# Shaping a minibinder against an HpcH/HpaI aldolase family protein

The target is an HpcH/HpaI aldolase/citrate lyase domain-containing protein from Burkholderiaceae.

Target sequence: MQRNRFKAQLLARKQQLGIWSMLASSNVVEVLTQSDYDWILIDTEHAPNEVPMVQDQLRTVAQTPMSAVVRPSTNDAVVLKRLLDIGAQTVLVPMVDTADDARRAAAAVRYPPAGIRGVSLATRANRYGRDADYGQCANEEVCLLVQLETPRALENLEAIAAVEGIDGIFVGPADLAATMGHLGDVRHAAVQAAIHDACERAHRCGKPIGILMADPELNARYIADGFDYVAVATDISLMRSGAEAALKQARLHQR

Starting binder sequence: GMSPEQQESYRQLWEELLKAAVADLAEARTQSPAKARKARGDVRLIVRIARRFMTPEEIEAVLNS

Here is the predicted structure of the unmutated complex.
Amino acid sequence: MQRNRFKAQLLARKQQLGIWSMLASSNVVEVLTQSDYDWILIDTEHAPNEVPMVQDQLRTVAQTPMSAVVRPSTNDAVVLKRLLDIGAQTVLVPMVDTADDARRAAAAVRYPPAGIRGVSLATRANRYGRDADYGQCANEEVCLLVQLETPRALENLEAIAAVEGIDGIFVGPADLAATMGHLGDVRHAAVQAAIHDACERAHRCGKPIGILMADPELNARYIADGFDYVAVATDISLMRSGAEAALKQARLHQR
Amino acid sequence: GMSPEQQESYRQLWEELLKAAVADLAEARTQSPAKARKARGDVRLIVRIARRFMTPEEIEAVLNS
């Protein structure tokens, strides 16, 4: 069975820098996976990715040293099972507000008796039955990351982090800013306070914490403060800003 | 267990965050009672956390600035 490099590095507390992919395209993923990023997020919560498309993107990442992380559309056992069966090993579960939410996610991603993940003997995850040790090793190799995106979730941070089978915490700054009453203003002092407080608290619990932040001034601070896995860009924003910059530069020569 | 360098970095971060929140409160007071209440809540949140990294004297100096 293939070992989960992302999980191994996370548990070794080695900082990992990643990129968010929302364009739902194996060609875009192929472009990005030829870089030196440590990990790529394949998003299905806010991107038009269906299971077959995610499978193609996982195949693309698997040909490289880069680690794939998949964000399901919701905290649902059937959704999670389908992503694991196509070969996802690391999942980032959105909207975890309570320890009960975290326990449901932990159970959904693991085979009995540790969880409730439905068993299949012939899927991409076990190379269609060729990985004889998959059933014995899958629960250990899965990496479960949970997003805390609300004031309630942050209030429950320690209780969520204490749930057996939670490998890391993640803060979604855009959703947190919105739920704190500062929609569109992640730089607001209260939002930044909540983000940095979450990092310090997760580390006191002995749990890795990650974040997505494309603004280089903000992500430099998060990297320096020891966020364990940091997505520093998105494919959409890189493509948009690159395209706009190229046009702006060319227009300087227009009459 | 933070190093002295890490501790000072956190103290500076929380001082900056508190100063920004105090400035936001001053502005909110010129706008509406509802915005002032929100901004006071934000200051209280930041003060509660900042006590782990700043002395009471340092916090009071920012609040009175």

Every structure described here, and every gain, loss or tie in binding, is a computational estimate rather than a measurement.

## The binder's two helices

Design 1 tries Ala20Met in helix 1 of the binder and Gly41Ser in helix 2, and predicted binding drops. Methionine offers a longer nonpolar side chain and serine adds a hydroxyl, but neither this variant nor the starting binder can be placed reliably on the target, so no contact explains the decline. The starting sequence remains the incumbent, the best design so far and the one on which the next is built.

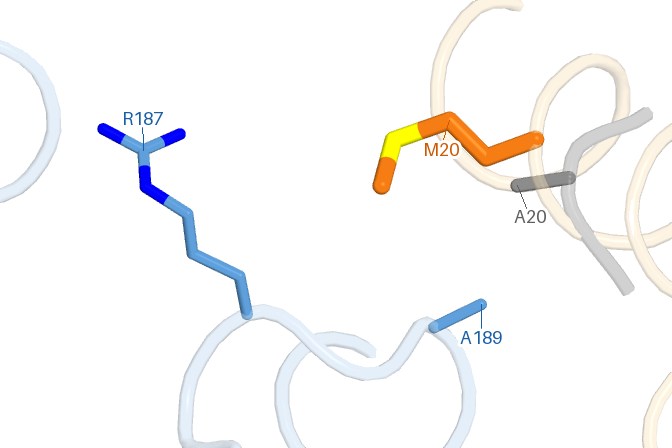
Ala20Met beside target Arg187 and Ala189, with the old side chain in gray, the new one in orange and target residues in blue. These views use one predicted model apiece and draw its polar contacts as dashes; the description keeps to bonds found in a majority of the models.

With Ser9Glu, design 2 is expected to bind less tightly. The change replaces a small polar group in helix 1 with a longer, negatively charged one. The binder's position is uncertain both before and after, which leaves the cause open. Ser9 stays.

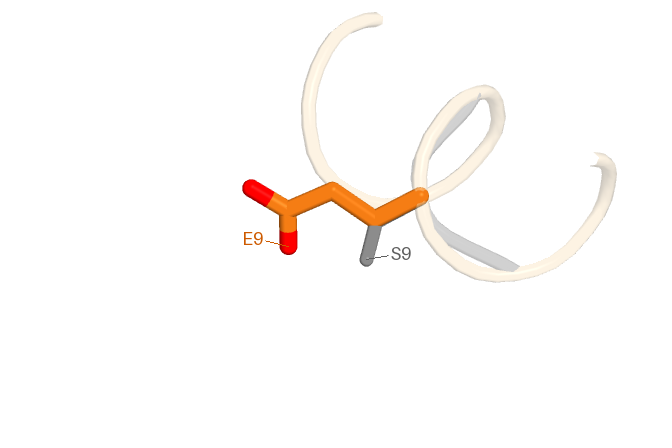
Ser9Glu, with the old binder laid onto the new pose and no target residue near enough to draw.

Incorporating Ala20Met, Asp24Glu and Phe53Asn in design 3 is predicted to boost affinity. The binder now takes up a definite position. In helix 1, Met20 rests on target Ala189, while Glu24 lies against target His188 and Ala189, hydrogen bonding to the histidine and to the alanine's backbone. In helix 2, Asn53 forms a hydrogen bond with target Glu200.

Glutamate reaches one methylene group farther than aspartate, which may bring its partners within range, but the gain cannot be assigned to any one change. All three are carried into the new incumbent.

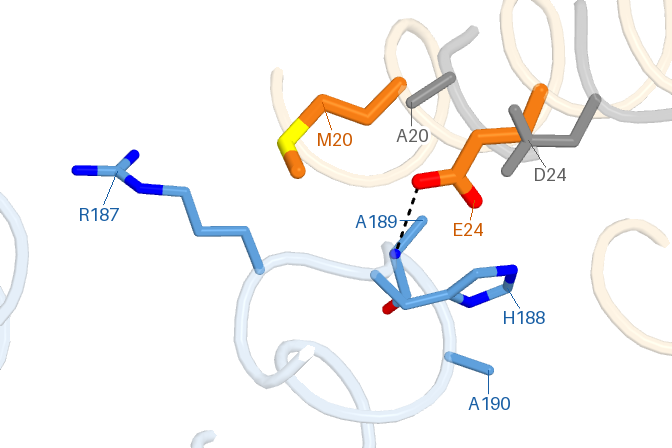
Asp24Glu and Ala20Met with target Arg187, His188, Ala189 and Ala190.

## Around target Ala189 and Glu200

Predicted binding with Met20Asp, design 4, worsens. Met20 covers the methyl group of target Ala189, and with aspartate in its place the complex is no longer well defined. A short carboxylate that prefers water is probably a poor partner for this nonpolar spot. Met20 is kept, although design 1 shows that its presence does not guarantee a gain.

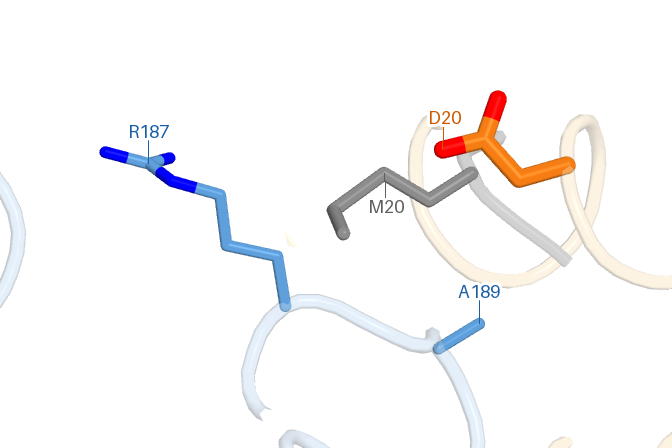
Met20Asp with target Arg187 and Ala189.

Modelled engagement of the target by design 5, the Arg52Lys variant, wanes. From helix 2, Arg52 forms salt bridges with target Asp197 and Glu200 and lies against target Arg204 despite their like charges. Lysine preserves the positive charge, yet the binder's placement becomes uncertain. The likely lesson is that geometry matters too: arginine's broad, flat guanidinium group can span neighboring carboxylates more readily than lysine's single amino group. Arg52 stays.

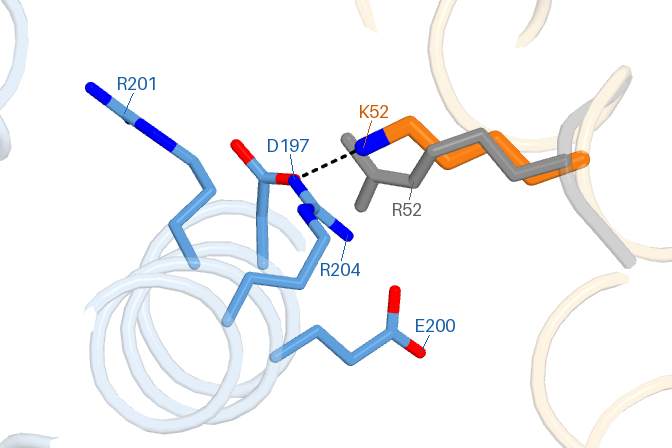
Arg52Lys with target Asp197, Glu200, Arg201 and Arg204.

With Glu24Ser in place, design 6 is predicted to engage the target about as well as the incumbent. Serine only grazes target His188, giving up the hydrogen bonds and packing that glutamate makes with His188 and Ala189. Those interactions apparently bring little net benefit, perhaps because water can satisfy the same polar groups. A tie does not displace the incumbent, so Glu24 remains.

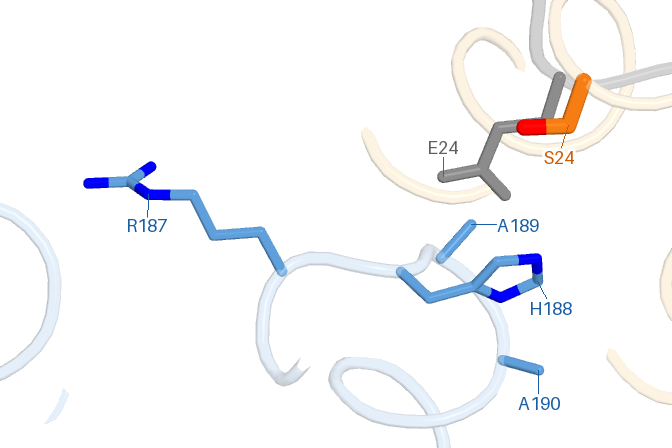
Glu24Ser with target Arg187, His188, Ala189 and Ala190.

## The target helix at His196 and its neighboring loop

Design 7 tries Leu13Lys with Leu17Lys, and computed binding drops sharply. The two leucines sit one turn apart on helix 1, where Leu13 meets target His196 and Leu17 meets target Gln192 and His196. With lysines there, no dependable binding arrangement emerges. Placing two charged groups where nonpolar side chains were packed probably carries a heavy cost in lost hydration, though the share of each is unknown. Both leucines are retained.

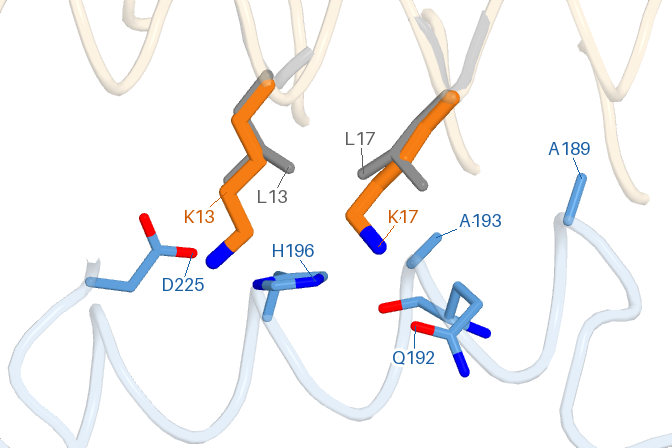
Leu13Lys and Leu17Lys, laid onto the earlier design's pose, with target Ala189, Gln192, Ala193, His196 and Asp225.

With Lys38Phe and Asn53Tyr, design 8 is expected to bind far less tightly. These positions lie toward opposite ends of helix 2. In the incumbent, Lys38 brushes target Met180 and His182, and Asn53 hydrogen bonds to target Glu200. The variant cannot be positioned with confidence. Either bulky ring might be hard to accommodate, but the contacts do not say which, and neither change is kept.

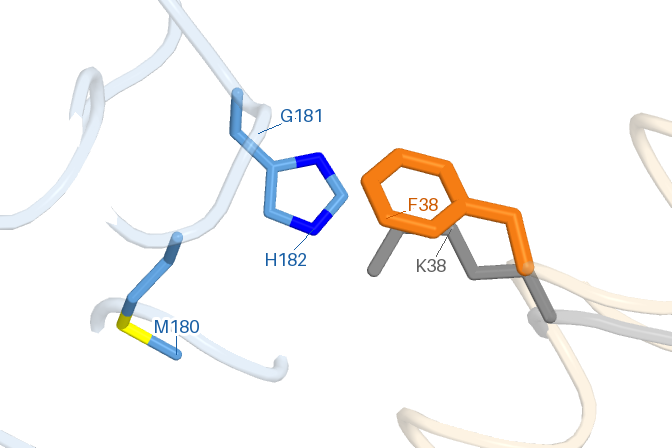
Lys38Phe with target Met180, Gly181 and His182.

Incorporating Trp14Phe in design 9 is predicted to boost affinity greatly. Tryptophan at this helix 1 position lies against target Ala193, His196 and Asp197 and donates a hydrogen bond to target Glu200. Phenylalanine keeps only the contacts with Ala193 and His196. Elsewhere, binder Ser9 gains hydrogen bonding to target Arg221, and binder Tyr10 reaches target Asp225. Binder Glu24 loses its bond to the backbone of target Ala189, and binder Ile46 leaves target Ala193.

Since this change is made alone, it earns the credit. The smaller ring plausibly lets helix 1 settle more favorably along the target, so a residue that touches less can still improve the fit of the whole. Design 9 becomes the incumbent.

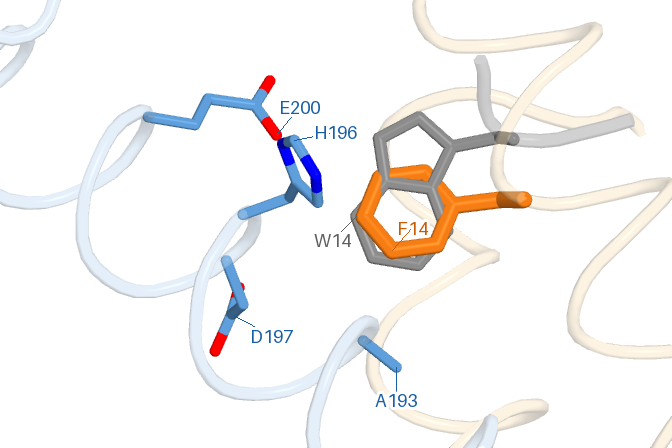
Trp14Phe with target Ala193, His196, Asp197 and Glu200.

Predicted binding with Leu13Ile, Glu24Asp and Asp42Thr, design 10, worsens greatly. Ile13 still meets target His196 but trades target Arg221 for Asp225. The shorter Asp24 loses hold of target His188. In helix 2, Thr42 stays against target His188 and Ala190 but lacks aspartate's hydrogen bond to His182 in the target loop.

Binder Tyr10, Phe14 and Leu45 pick up new contacts, while the links from Ser9 to target Arg221 and from Tyr10 to target Asp225 disappear. Because position 24 tolerated serine earlier, suspicion falls more on the other two changes, though neither is isolated. The incumbent stands.

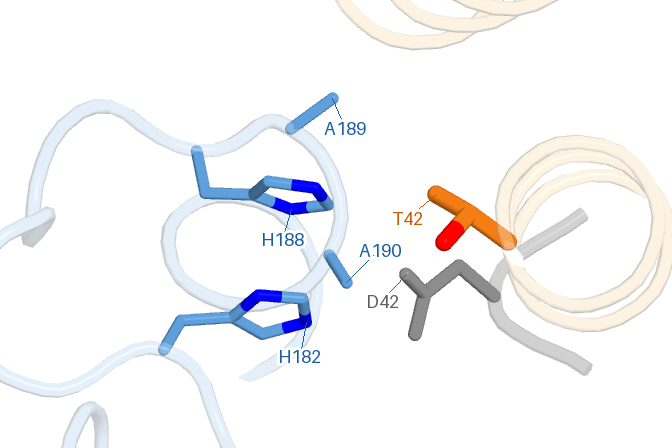
Asp42Thr with target His182, His188, Ala189 and Ala190.

## Helix 2 and the target's alanine patch

Modelled engagement by design 11, carrying Gly41Ser and Asn53Phe, intensifies. Position 41 makes no lasting contact with the target as either residue. Position 53 returns to its starting phenylalanine, exchanging a hydrogen bond to target Glu200 for packing against the same residue, and binder Tyr10 shifts from target Asp225 to His196.

The ring may cover the nonpolar part of the glutamate side chain, or serine may steady helix 2 by replacing a flexible glycine. Both changes enter the new incumbent. The result also cautions against crediting Asn53 for the gain in design 3.

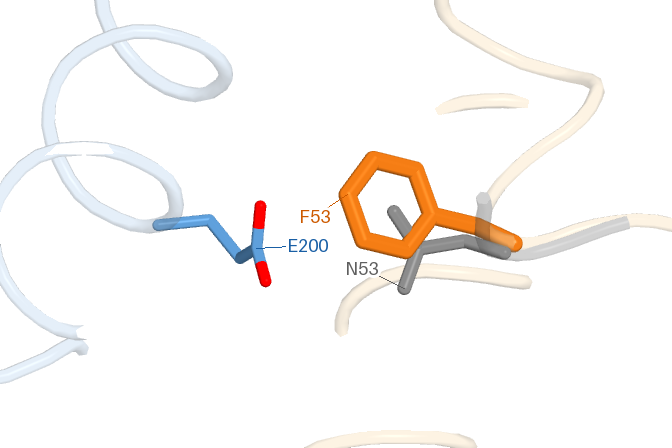
Asn53Phe with target Glu200.

With Leu45Tyr in place, design 12 is predicted to engage the target about as well as the incumbent. Leu45 in helix 2 only skims target Met180 and Ala190, whereas tyrosine sits against both and reaches target Ala194. The added packing may be offset by the cost of fitting a larger, more polar side chain. Leu45 is retained.

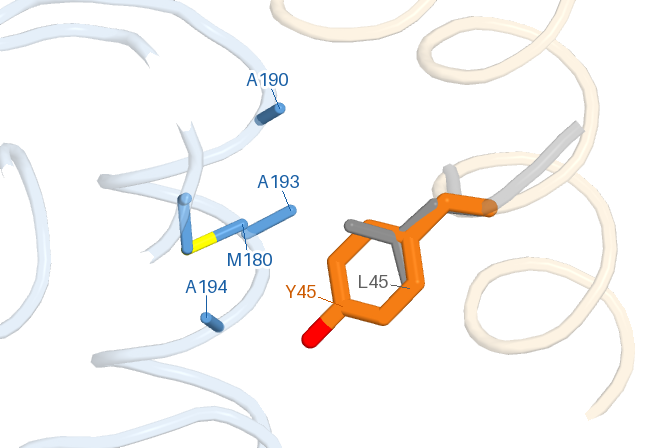
Leu45Tyr with target Met180, Ala190, Ala193 and Ala194.

Design 13 tries Tyr10Phe with Ile46Tyr, and computed binding falls steeply. In the incumbent, Tyr10 lies against target His196 and Glu200, and Ile46 covers target Ala189 and Ala190. The variant has no trustworthy placement. Alanines allow a partner helix to approach closely, so a tyrosine at position 46 may wedge the surfaces apart, although loss of the hydroxyl at position 10 could also matter. Both changes are discarded.

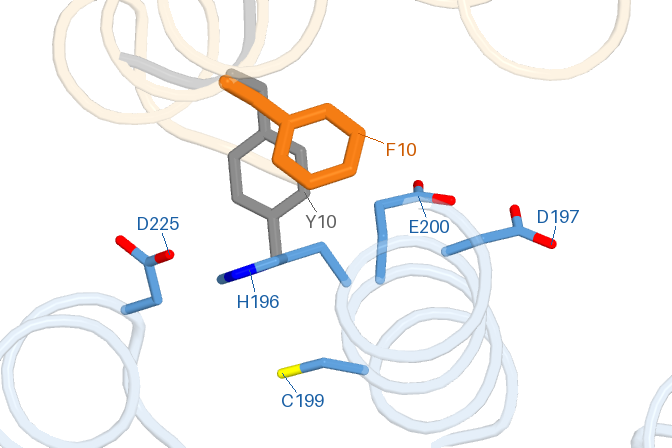
Tyr10Phe, laid onto the earlier design's pose, with target His196, Asp197, Cys199, Glu200 and Asp225.

With Leu13Ser, Leu45Ser and Arg52Ala, design 14 is expected to bind much less tightly. These changes shorten the side chains that meet target His196 and Arg221 (Leu13), skim Met180 and Ala190 (Leu45), and pair with Asp197 and Glu200 (Arg52). The model no longer settles on a clear complex. Removing nonpolar packing and salt bridges together is a plausible cause, and the incumbent is unchanged.

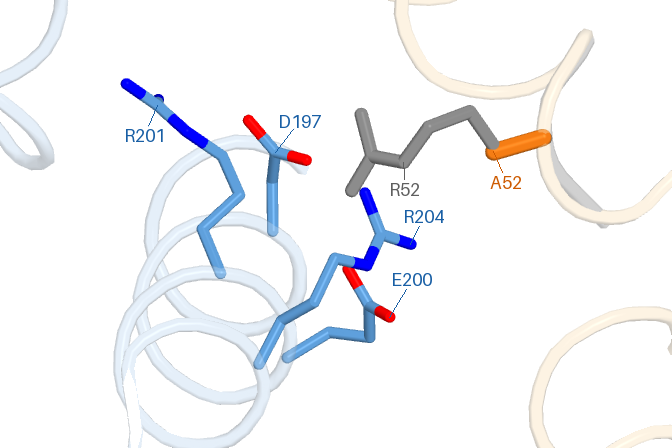
Arg52Ala with target Asp197, Glu200, Arg201 and Arg204.

Incorporating Ala21Leu and Ile46Phe in design 15 is predicted to reduce affinity substantially. In helix 1, Leu21 presses on target Ala189, which the binder's alanine hardly reached. Phe46 meets target Ala193 in place of Ala189 and Ala190. Binder Phe53 gains contact with target Asp197, but binder Tyr10, Asp42 and Ile49 lose their packing on target Glu200, His188 and Ala193, respectively.

The extra bulk appears to disturb the surrounding fit. As in design 13, an aromatic residue at position 46 accompanies a large loss, though again alongside another change. Ala21 and Ile46 stay.

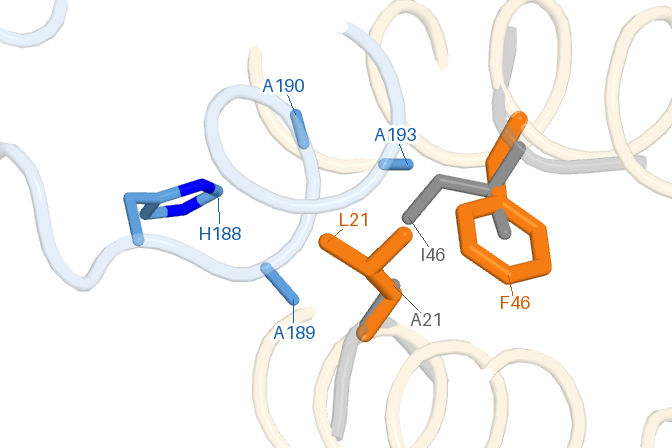
Ile46Phe and Ala21Leu with target His188, Ala189, Ala190 and Ala193.

## The center and rim of the interface

Predicted binding with Leu17Phe, Glu24Leu and Leu45Lys, design 16, worsens markedly. Phe17 keeps leucine's contacts with target Gln192 and Ala193 but exchanges Ala189 for His196. Leu24 touches target His188 without hydrogen bonding to it, and Lys45 makes no sustained contact. Binder Glu16 gains a salt bridge to target Arg221, while binder Leu13 loses that arginine and Tyr10 loses target His196. The ring at position 17 may displace its helix 1 neighbors, but the three effects cannot be separated. None of the changes is kept.

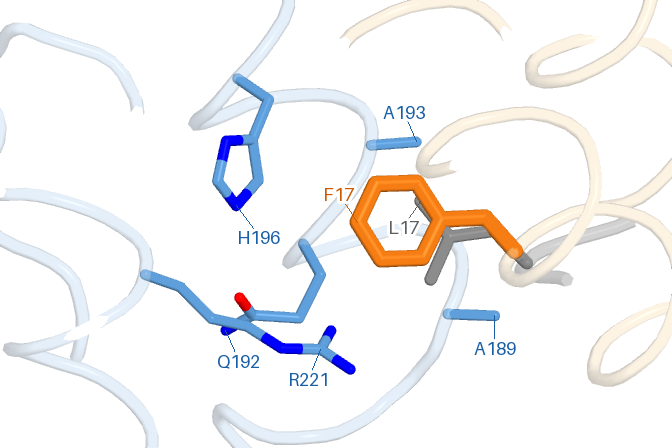
Leu17Phe with target Ala189, Gln192, Ala193, His196 and Arg221.

Modelled engagement by design 17, the Arg52Glu variant, wanes sharply. The salt bridges to target Asp197 and Glu200 vanish, as does packing on target Arg201, leaving only a glancing contact with target Arg204. Binder Met2 also loses touch with target Glu200. The nearby target arginines might seem to invite a negative charge, but the two acids apparently dominate and probably repel the glutamate. Arg52 is retained.

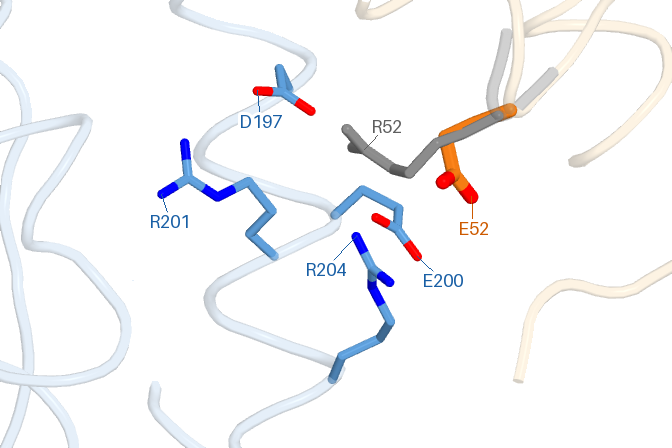
Arg52Glu with target Asp197, Glu200, Arg201 and Arg204.

With Ala26Lys in place, design 18 is predicted to engage the target about as well as the incumbent. Neither residue at this helix 1 position stays in contact with the target, so the lysine probably extends into solvent. The change is not adopted.

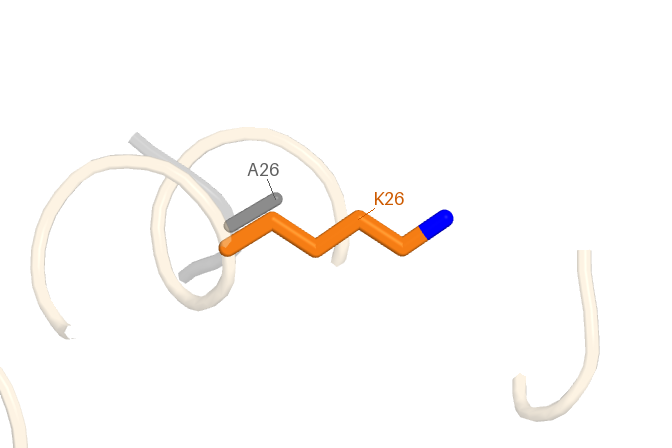
Ala26Lys, with no target residue near enough to draw.

## The complete interface

The best design overall is design 11, which is predicted to bind far better than the starting binder and has a confidently modelled interface. It differs from the start by Trp14Phe, Ala20Met, Asp24Glu and Gly41Ser.

Final binder sequence: GMSPEQQESYRQLFEELLKMAVAELAEARTQSPAKARKARSDVRLIVRIARRFMTPEEIEAVLNS

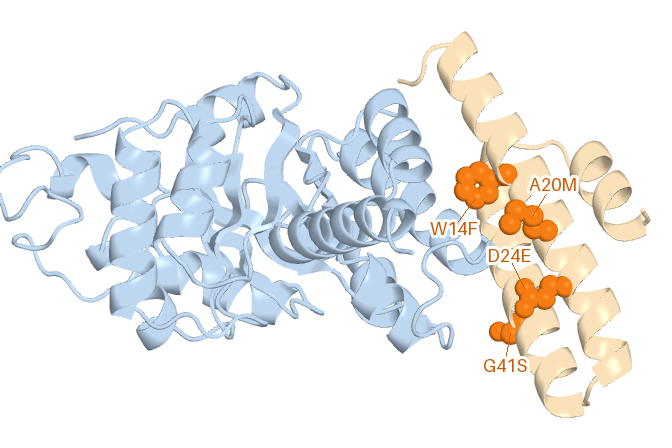
The whole final complex, with the target in pale blue, the binder in pale orange and the side chains that differ from the start as orange spheres.

The predictions favor a closely fitted, largely nonpolar face laid along the target helix from Ala189 to Glu200. Binder helix 1 supplies Tyr10, Leu13, Phe14, Leu17 and Met20, and helix 2 supplies Ile46, Ile49 and Phe53. Single changes give the firmest guidance: phenylalanine over tryptophan at position 14, methionine over aspartate at 20, and arginine over lysine or glutamate at 52, opposite target Asp197 and Glu200. Around the target loop, binder Lys38, Asp42 and Glu24 add hydrogen bonds to the Met180 backbone, His182 and His188, respectively. There is some freedom on the binder, since serine at 24, tyrosine at 45 and lysine at 26 each leave predicted binding about the same.

Combined changes give more tentative warnings against lysines at binder positions 13 and 17, aromatic bulk at 46, and shortening several interface side chains at once. Extra contacts alone do not ensure better predicted binding. The predictions favor nonpolar side chains sized to fit the target's alanines and His196, with an arginine facing its acidic pair.